# Side-chain replacements in a nanobody against a DUF3052 protein

The target was a DUF3052 domain-containing protein from the Terrabacteria group.

Target sequence: MVDSPLIKKLCIKSGQRMIIINPPVGYMDLLGALPEGVELATELEGTFDFIHLFVQTISELENFAPKVISALKYDGMLWIAYPKRTSKVKTDIYRDVGWDVIENAGLRGVSQIAINDVWSALRFRPAERVGK

Starting nanobody, numbered sequentially along the chain: QVQLVESGGGLVQPGGSLRLSCAASGRYFGVYIMNWVRQPPGKGLEWVSGIGWDSSKTTYADSVEGRFTIIRDNDKKMVYLQMTSLKTEDTAVYYCARTPYFIIRLEYEGQGTQVTVSS

Co-folded model of the target and the binder:
């Protein structure tokens, strides 16, 4: 089975330990089969290679940020998904607005993808790694 | 831009105990590793202890391990250092400091709190 386009866009790699937090209904079907050897955790415990967080509001992001940041390995893959401006989902997060809690941890947004018509995702890296 | 206020220092005899407090202000307390550092008389700063967000990881300098306990209260935005079995070499000004998880930068601006261990 070949990787779905979304697996490739998110850069999910074989053998990673990952967690997906608060995905919308049907997201796992959209994502498809995970690469061989991926460990998809059910609890935010220990250290992760890959964290995929869904949030709708700044308040929700601020609540999850400490847990997510403390669990991510240095320069691990961090995607934070938020509703598109054009969706009907109410949000106070935009591409350039609402990320202060993540940026105070020393992370900076480096790329954005569309997951579907409702959700965008922004990838974060340590500020010192931007452009490398 | 960090505001960290240390308190709880004082004069104590060798073998005694003391608990230092650090009140943090400002936003986003939870995305920092919290630390205690100290400056002994006539010496530079030395790192003492650190604690992550959920208190699951604590670290200590070899010189204080087993005697000092770092504690974090995220709801009150407080950090504590419980010190026991104090020695004269623990005499220092103690500062509370923070480190962003993904930048190796110790941030502190408090006045510190003086601990003096003397007979």
């Amino acid at each position: 089975m070949v990787d779905s386009p979304l697996i490739k866009k998110l850069c999910i790699k074989s053998g990673q330990r990952m967690i997906i937090i608060n995905p919308p209904v049907g997201y796992m079907d959209l994502l498809g089969a995970l690469p061989e050897g991926v460990e998809l955790a059910t609890e935010l415990e220990g250290t992760f290679d890959f964290i995929h967080l869904f949030v709708q509001t700044i308040s929700e992001l601020e609540n999850f940020a400490p847990k997510v940041i403390s669990a991510l390995k240095y320069d691990g893959m961090l995607w934070i998904a938020y509703p598109k401006r054009t969706s009907k989902v109410k949000t106070d997060i935009y591409r350039d607005v609402g990320w202060d809690v993540i940026e105070n941890a020393g992370l900076r947004g480096v790329s954005q993808i569309a997951i579907n018509d409702v959700w965008s995702a922004l990838r974060f890296r340590p500020a010192e790694r931007v452009g490398k | 831009q960090v505001q960290l206020v240390e308190s709880g220092g004082g004069l104590v005899q060798p073998g005694g105990s003391l608990r230092l407090s650090c009140a943090a202000s400002g936003r986003y307390f939870g995305v920092y590793i919290m630390n205690w550092v100290r400056q002994p008389p006539g010496k530079g700063l030395e790192w003492v202890s650190g604690i992550g967000w959920d208190s699951s990881k604590t670290t200590y300098a070899d010189s204080v391990e087993g005697r000092f306990t770092i504690i974090r209260d995220n709801d009150k935005k407080m950090v504590y250092l419980q010190m026991t079995s104090l020695k004269t070499e623990d005499t220092a000004v103690y500062y509370c400091a923070r480190t962003p998880y993904f930048i190796i930068r110790l941030e502190y601006e408090g006045q510190g709190t003086q601990v003096t261990v003397s007979s």

Every structure here came from a model, and every effect on binding was predicted by scoring those structures, not measured.

## 1. F102H and I104R

The first step made two replacements in the binder, F102H and I104R. F102 lay among the target's I69, L72, Y74, G106, L107 and P126, with a backbone-to-backbone hydrogen bond to A105, while I104 had no steady partner.

The calculation strongly favored the pair, and this variant became the incumbent. H102 kept the A105 bond, stayed against L72 and L107, and added a hydrogen bond to the backbone of I69. R104 just grazed the target's E128. Histidine may have suited the site by offering a polar group on a compact ring, though neither replacement was tested alone.

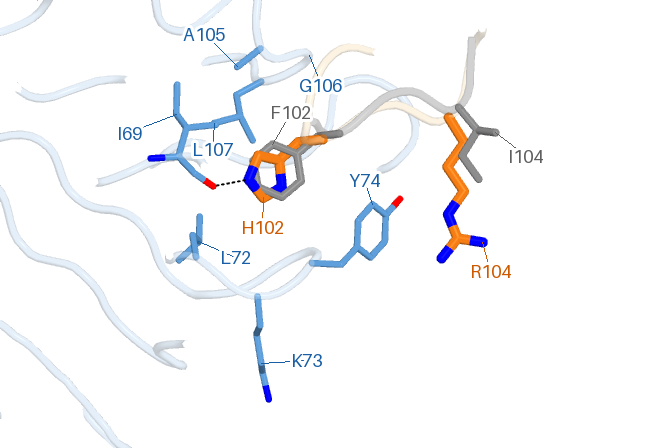
F102H and I104R, with old side chains gray, new ones orange, and target residues including I69, L72 and A105 blue. These views use one predicted model apiece and draw its polar contacts as dashes; some don't hold up in repeat predictions, and the text doesn't count them.

## 2. Y32N and Y101R

Next came Y32N and Y101R. The binder's Y32 hydrogen-bonded to the target's N104, while Y101 rested on I69 and S70 and shared a backbone bond with A105.

This variant came out far behind in the prediction, so the incumbent stayed. No reliable pose emerged, and we can only infer that the tyrosine rings supplied a fit that an amide and a flexible, charged chain did not.

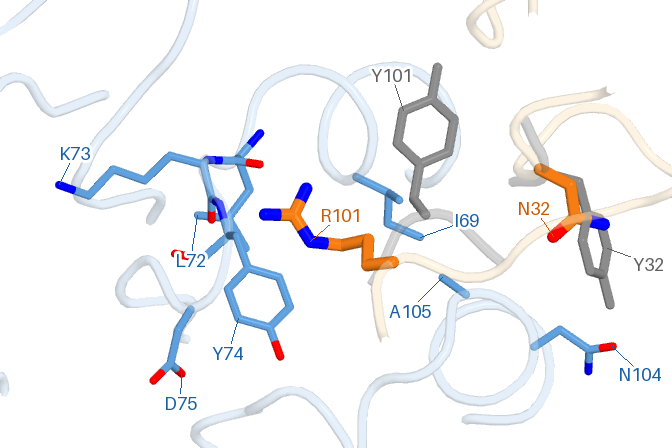
Y32N and Y101R laid onto the incumbent's pose, near target I69, N104 and A105.

## 3. Y101A and R104L

Y101A removed the ring lying on the target's I69 and S70, and R104L removed the positive charge near its E128.

The result was a far poorer predicted binder, with no dependable placement, and it was dropped. Since R104 made so little contact, losing the tyrosine seemed the likelier cause.

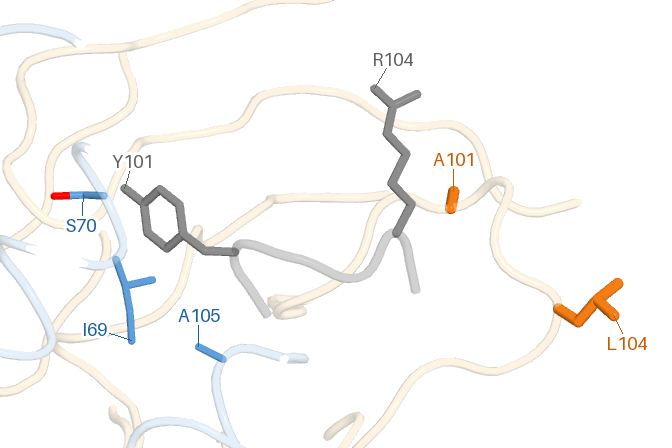
Y101A and R104L laid onto the incumbent's pose, with target I69, S70 and A105.

## 4. R27K and H102Y

This step combined R27K with H102Y. R27 formed a salt bridge with the target's E62, and H102 sat against L72 and L107 while bonding to the backbones of I69 and A105.

By the score, the variant was inferior, and the incumbent held. K27 found no lasting partner. Y102, however, hydrogen-bonded to the backbones of I69 and L72 and reached Y74, G106 and P126. Broader contact was thus no guarantee of improvement, and the contacts did not settle which replacement was responsible.

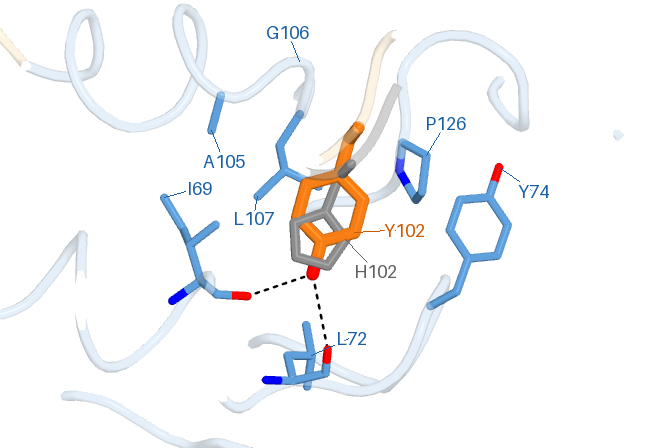
H102Y among target I69, L72, Y74 and P126.

## 5. V31I and P100D

What about V31I with P100D? The binder's V31 nestled among the target's A65, I69, N104 and A105, and P100 also leaned on A105.

The calculation heavily disfavored the pair, which gave no trustworthy pose and was set aside. Aspartate may have put a charge against a nonpolar surface while removing proline's restraint on the loop. Isoleucine's extra carbon could also have crowded the site.

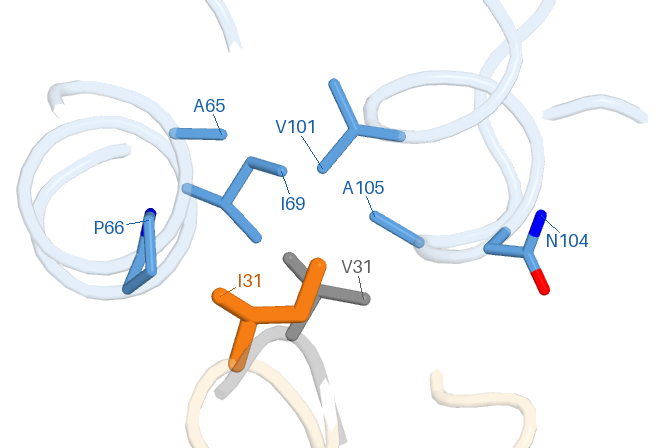
V31I laid onto the incumbent's pose, amid target A65, I69, N104 and A105.

## 6. Y28K and W53D

Y28K and W53D exchanged aromatic rings for charges. Y28 hydrogen-bonded to the target's E62 and lay along D100, V101 and N104, while W53 covered P66 and K67.

The variant was far inferior by the score and went no further. On paper, each new charge complemented a target neighbor, yet no convincing pose formed. Presumably, charge pairing could not make up for the broad surfaces of the rings.

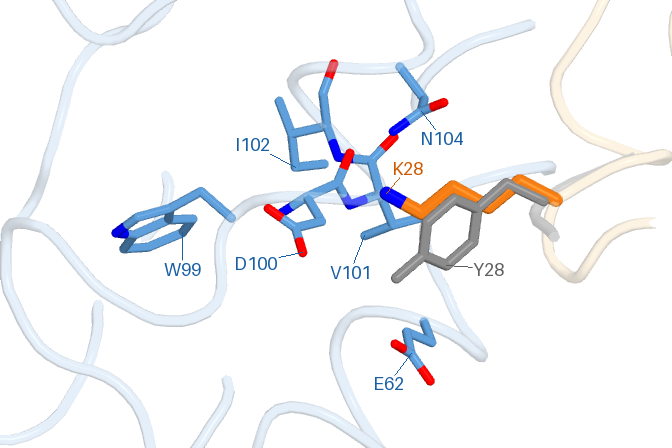
Y28K laid onto the incumbent's pose, beside target E62, D100, V101 and N104.

## 7. G30A and Y32L

Then came G30A and Y32L. G30 only brushed the target's P66, whereas Y32 both pressed against N104 and hydrogen-bonded to it.

In the prediction, this pair fell far behind the incumbent, and its placement was uncertain. Leucine's side chain cannot make a hydrogen bond, and the polar asparagine had also been part of a large loss, so position 32 may have needed ring and hydroxyl together. Both comparisons, though, included a second replacement.

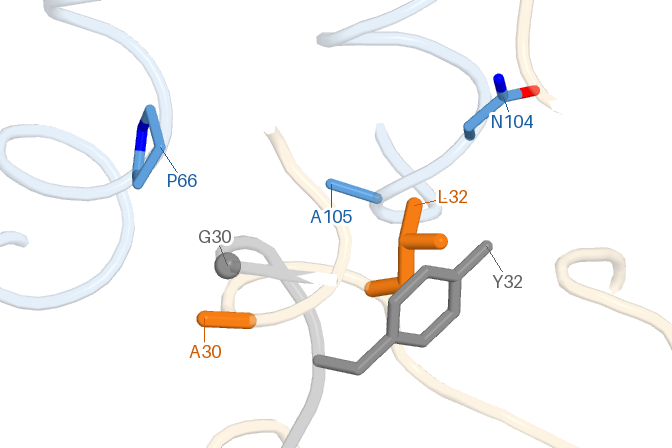
G30A and Y32L with target P66, N104 and A105.

## 8. G30K and W53Y

This step paired G30K with W53Y, changing the glycine at the edge of the target's P66 and the tryptophan over P66 and K67.

The prediction put the variant about level with the incumbent, which was retained. K30 and the binder's V31 now met P66, and Y53 touched P66, K67 and S70. Meanwhile, V31 left A65 and Y101 lost its backbone bond to A105. A smaller aromatic apparently could do much of tryptophan's job, at least alongside K30.

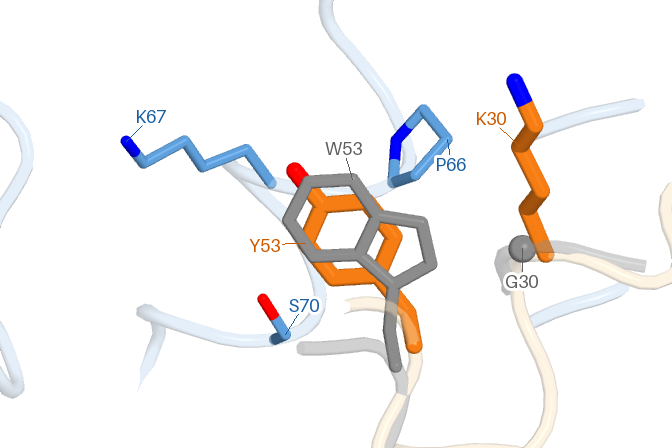
G30K and W53Y beside target P66, K67 and S70.

## 9. W53L and Y101W

W53L put a branched side chain where tryptophan had covered the target's P66 and K67. Its companion, Y101W, enlarged the ring that lay on I69 and S70.

Together they made a much poorer predicted binder, and neither was kept. Without a credible pose, the explanation remained a guess: position 53 may have needed a flat ring, or position 101 may have lacked room for a larger one.

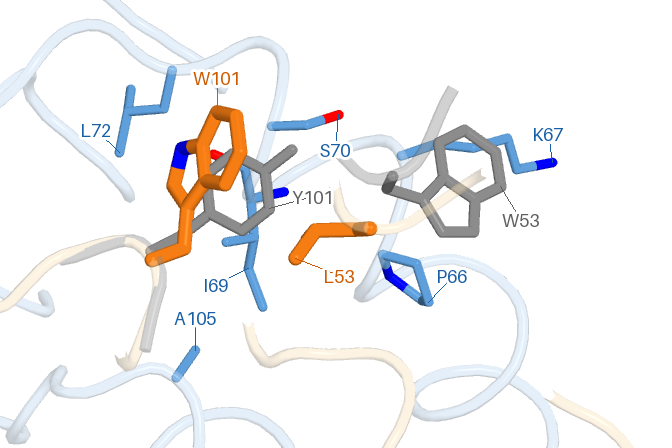
W53L and Y101W near target P66, K67, I69 and S70.

## 10. R27N and H102W

Here the replacements were R27N and H102W. R27 was paired with the target's E62, and H102 lay beside L72 and L107, bonded to the I69 and A105 backbones.

The variant was strongly disfavored by the calculation and discarded, with no secure placement on the target. Both tyrosine and tryptophan at 102 had now appeared in losing variants, which suggested a preference for a small ring, although position 27 had changed each time too.

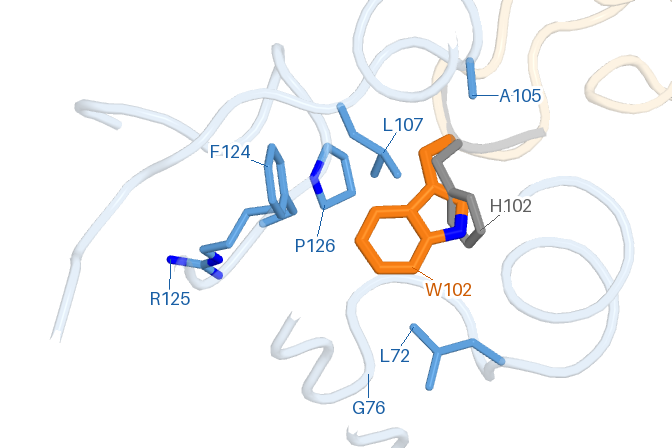
H102W with target L72, A105, L107 and P126.

## 11. G30K and I103L

G30K returned, this time with I103L. In the incumbent, G30 skimmed the target's P66 and I103 rested on G106.

This combination came out ahead in the prediction and became the incumbent. K30 settled against P66, L103 contacted E128 instead of G106, and the binder's W53 gained a hydrogen bond to S70. As in step 8, V31 left A65 and Y101 lost its backbone bond to A105. Because that earlier G30K variant had only drawn level, the change at 103 may have helped, but W53Y could equally have masked a benefit from lysine.

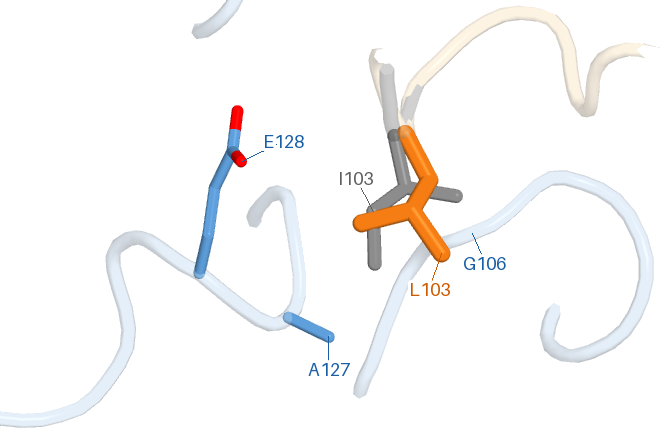
I103L near target G106, A127 and E128.

## 12. Y28F and P100V

Y28F removed the hydroxyl from the tyrosine that hydrogen-bonded to the target's E62, and P100V exchanged the proline on A105 for another small nonpolar residue.

By the score, the variant was far inferior, so the incumbent stood. F28 still touched E62, D100, V101 and N104, but without the hydrogen bond, and V100 still met A105. Elsewhere, the binder's V31 lost A105 and L103 gained G106. These were modest changes for so large a drop; the missing bond, the loss of proline's rigidity, or both could have been responsible.

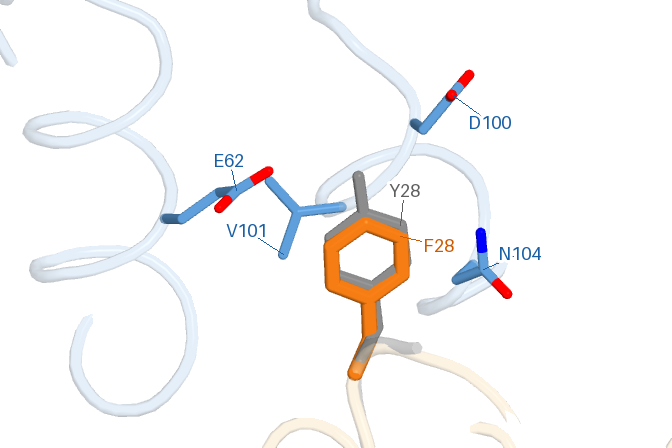
Y28F against target E62, D100, V101 and N104.

## 13. R27K and L103A

The next pair was R27K and L103A. Both old residues contacted target glutamates, R27 through its salt bridge to E62 and L103 by lying against E128.

The variant was a better predicted binder and took over as incumbent. Yet K27 scarcely reached E62, and A103 only brushed A105, so the contacts did not explain the gain. The salt bridge was evidently dispensable here, which cast more suspicion on H102Y in step 4.

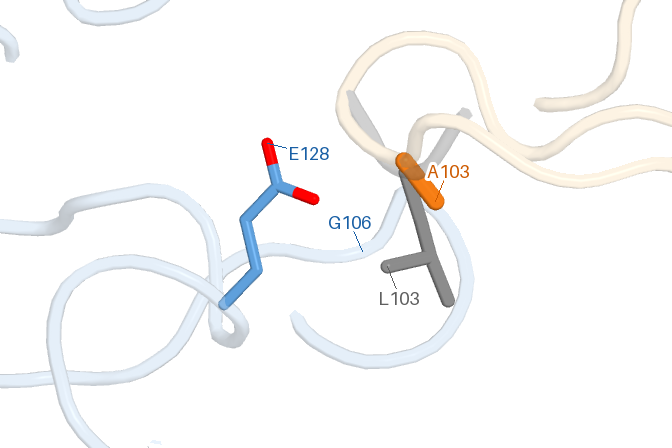
L103A with target G106 and E128.

## 14. K30R and V31Y

K30R and V31Y altered adjacent binder residues. K30 lay on the target's P66, and V31 fitted between I69, N104 and A105.

The calculation disfavored this variant, leaving the incumbent in place. R30 made only glancing contact with P66. Y31 traded valine's partners for A65, P66 and V101 and bonded to the backbone of E62. The binder's Y28 no longer leaned on E62, and Y32 lost a hydrogen bond to N104. The bulky ring probably made its new contacts at its neighbors' expense.

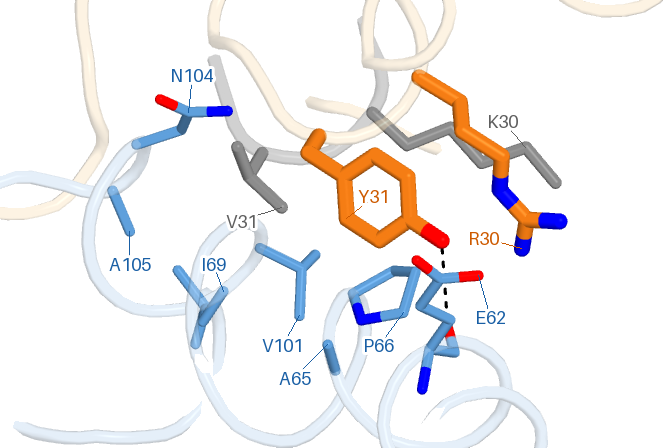
K30R and V31Y among target E62, A65, P66, V101 and N104.

## 15. K27I and Y101V

This step introduced K27I and Y101V. K27 had only a faint contact with the target's E62, while Y101 lay across I69 and S70.

The pair finished far behind in the prediction and was not carried forward. I27 had no consistent contact, and V101 met P66 and K67 instead. The binder also lost the hydrogen bonds from Y32 to the N104 backbone and from W53 to S70. That suggested Y101 had helped hold the whole binder in position, consistent with the large losses whenever it was replaced.

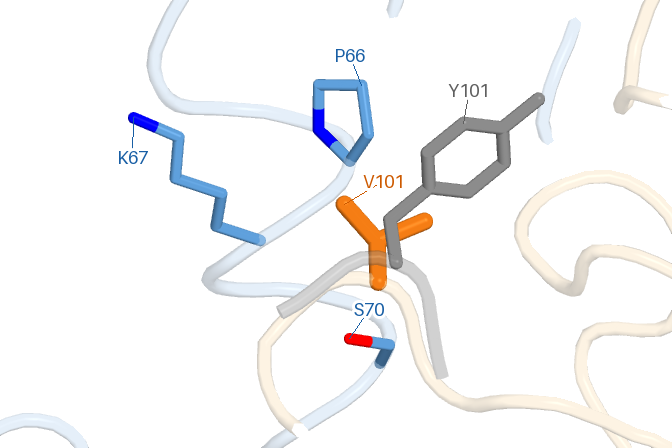
Y101V near target P66, K67 and S70, with the old binder laid onto the new pose.

## 16. K27Y and P100S

K27Y changed the lysine at the fringe of the target's E62, and P100S changed the proline resting on A105.

This was a far poorer predicted binder, without a reliable pose, and the incumbent remained. Aspartate, valine and serine at 100 had all accompanied large losses despite their different chemistry. That pointed to proline's hold on the loop's shape, although it was never replaced alone.

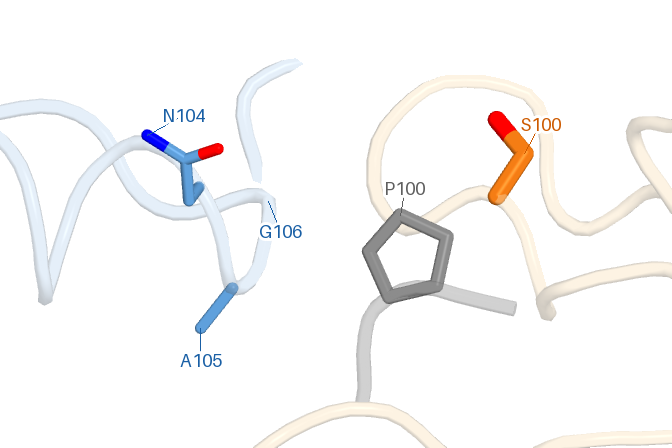
P100S laid onto the incumbent's pose, beside target N104, A105 and G106.

## What the predictions favored

The best design overall came from step 13. It carried R27K, G30K, F102H, I103A and I104R relative to the start, and it was a far better predicted binder, with a confidently modelled interface.

Final sequence: QVQLVESGGGLVQPGGSLRLSCAASGKYFKVYIMNWVRQPPGKGLEWVSGIGWDSSKTTYADSVEGRFTIIRDNDKKMVYLQMTSLKTEDTAVYYCARTPYHARRLEYEGQGTQVTVSS

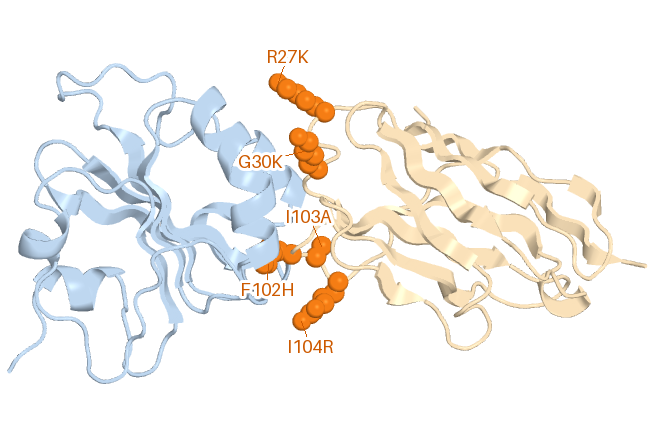
The whole final complex, with the target pale blue, the binder pale orange, and side chains that differ from the start as orange spheres.

So what did this target want? Since replacements came in pairs, each preference was an inference. The predictions favored aromatic binder residues against the target's helices: Y28 bonding to E62, Y32 bonding to N104, Y101 covering I69 and S70, and tryptophan, or perhaps tyrosine, at 53 over P66 and K67. They also favored a compact V31 and a rigid P100 against A105, along with a small polar ring, H102, bonded to the target's backbone.

The binder's edges allowed more variety. The best design had lysine at 30 on the target's P66, arginine at 104 against Y74 and E128, and only alanine at 103, and it needed no salt bridge from 27.

The predictions argued against removing the aromatic rings or Y28's hydroxyl, exchanging P100 or Y101, and enlarging the side chains at 31 or 102, even when a bigger residue reached more of the target.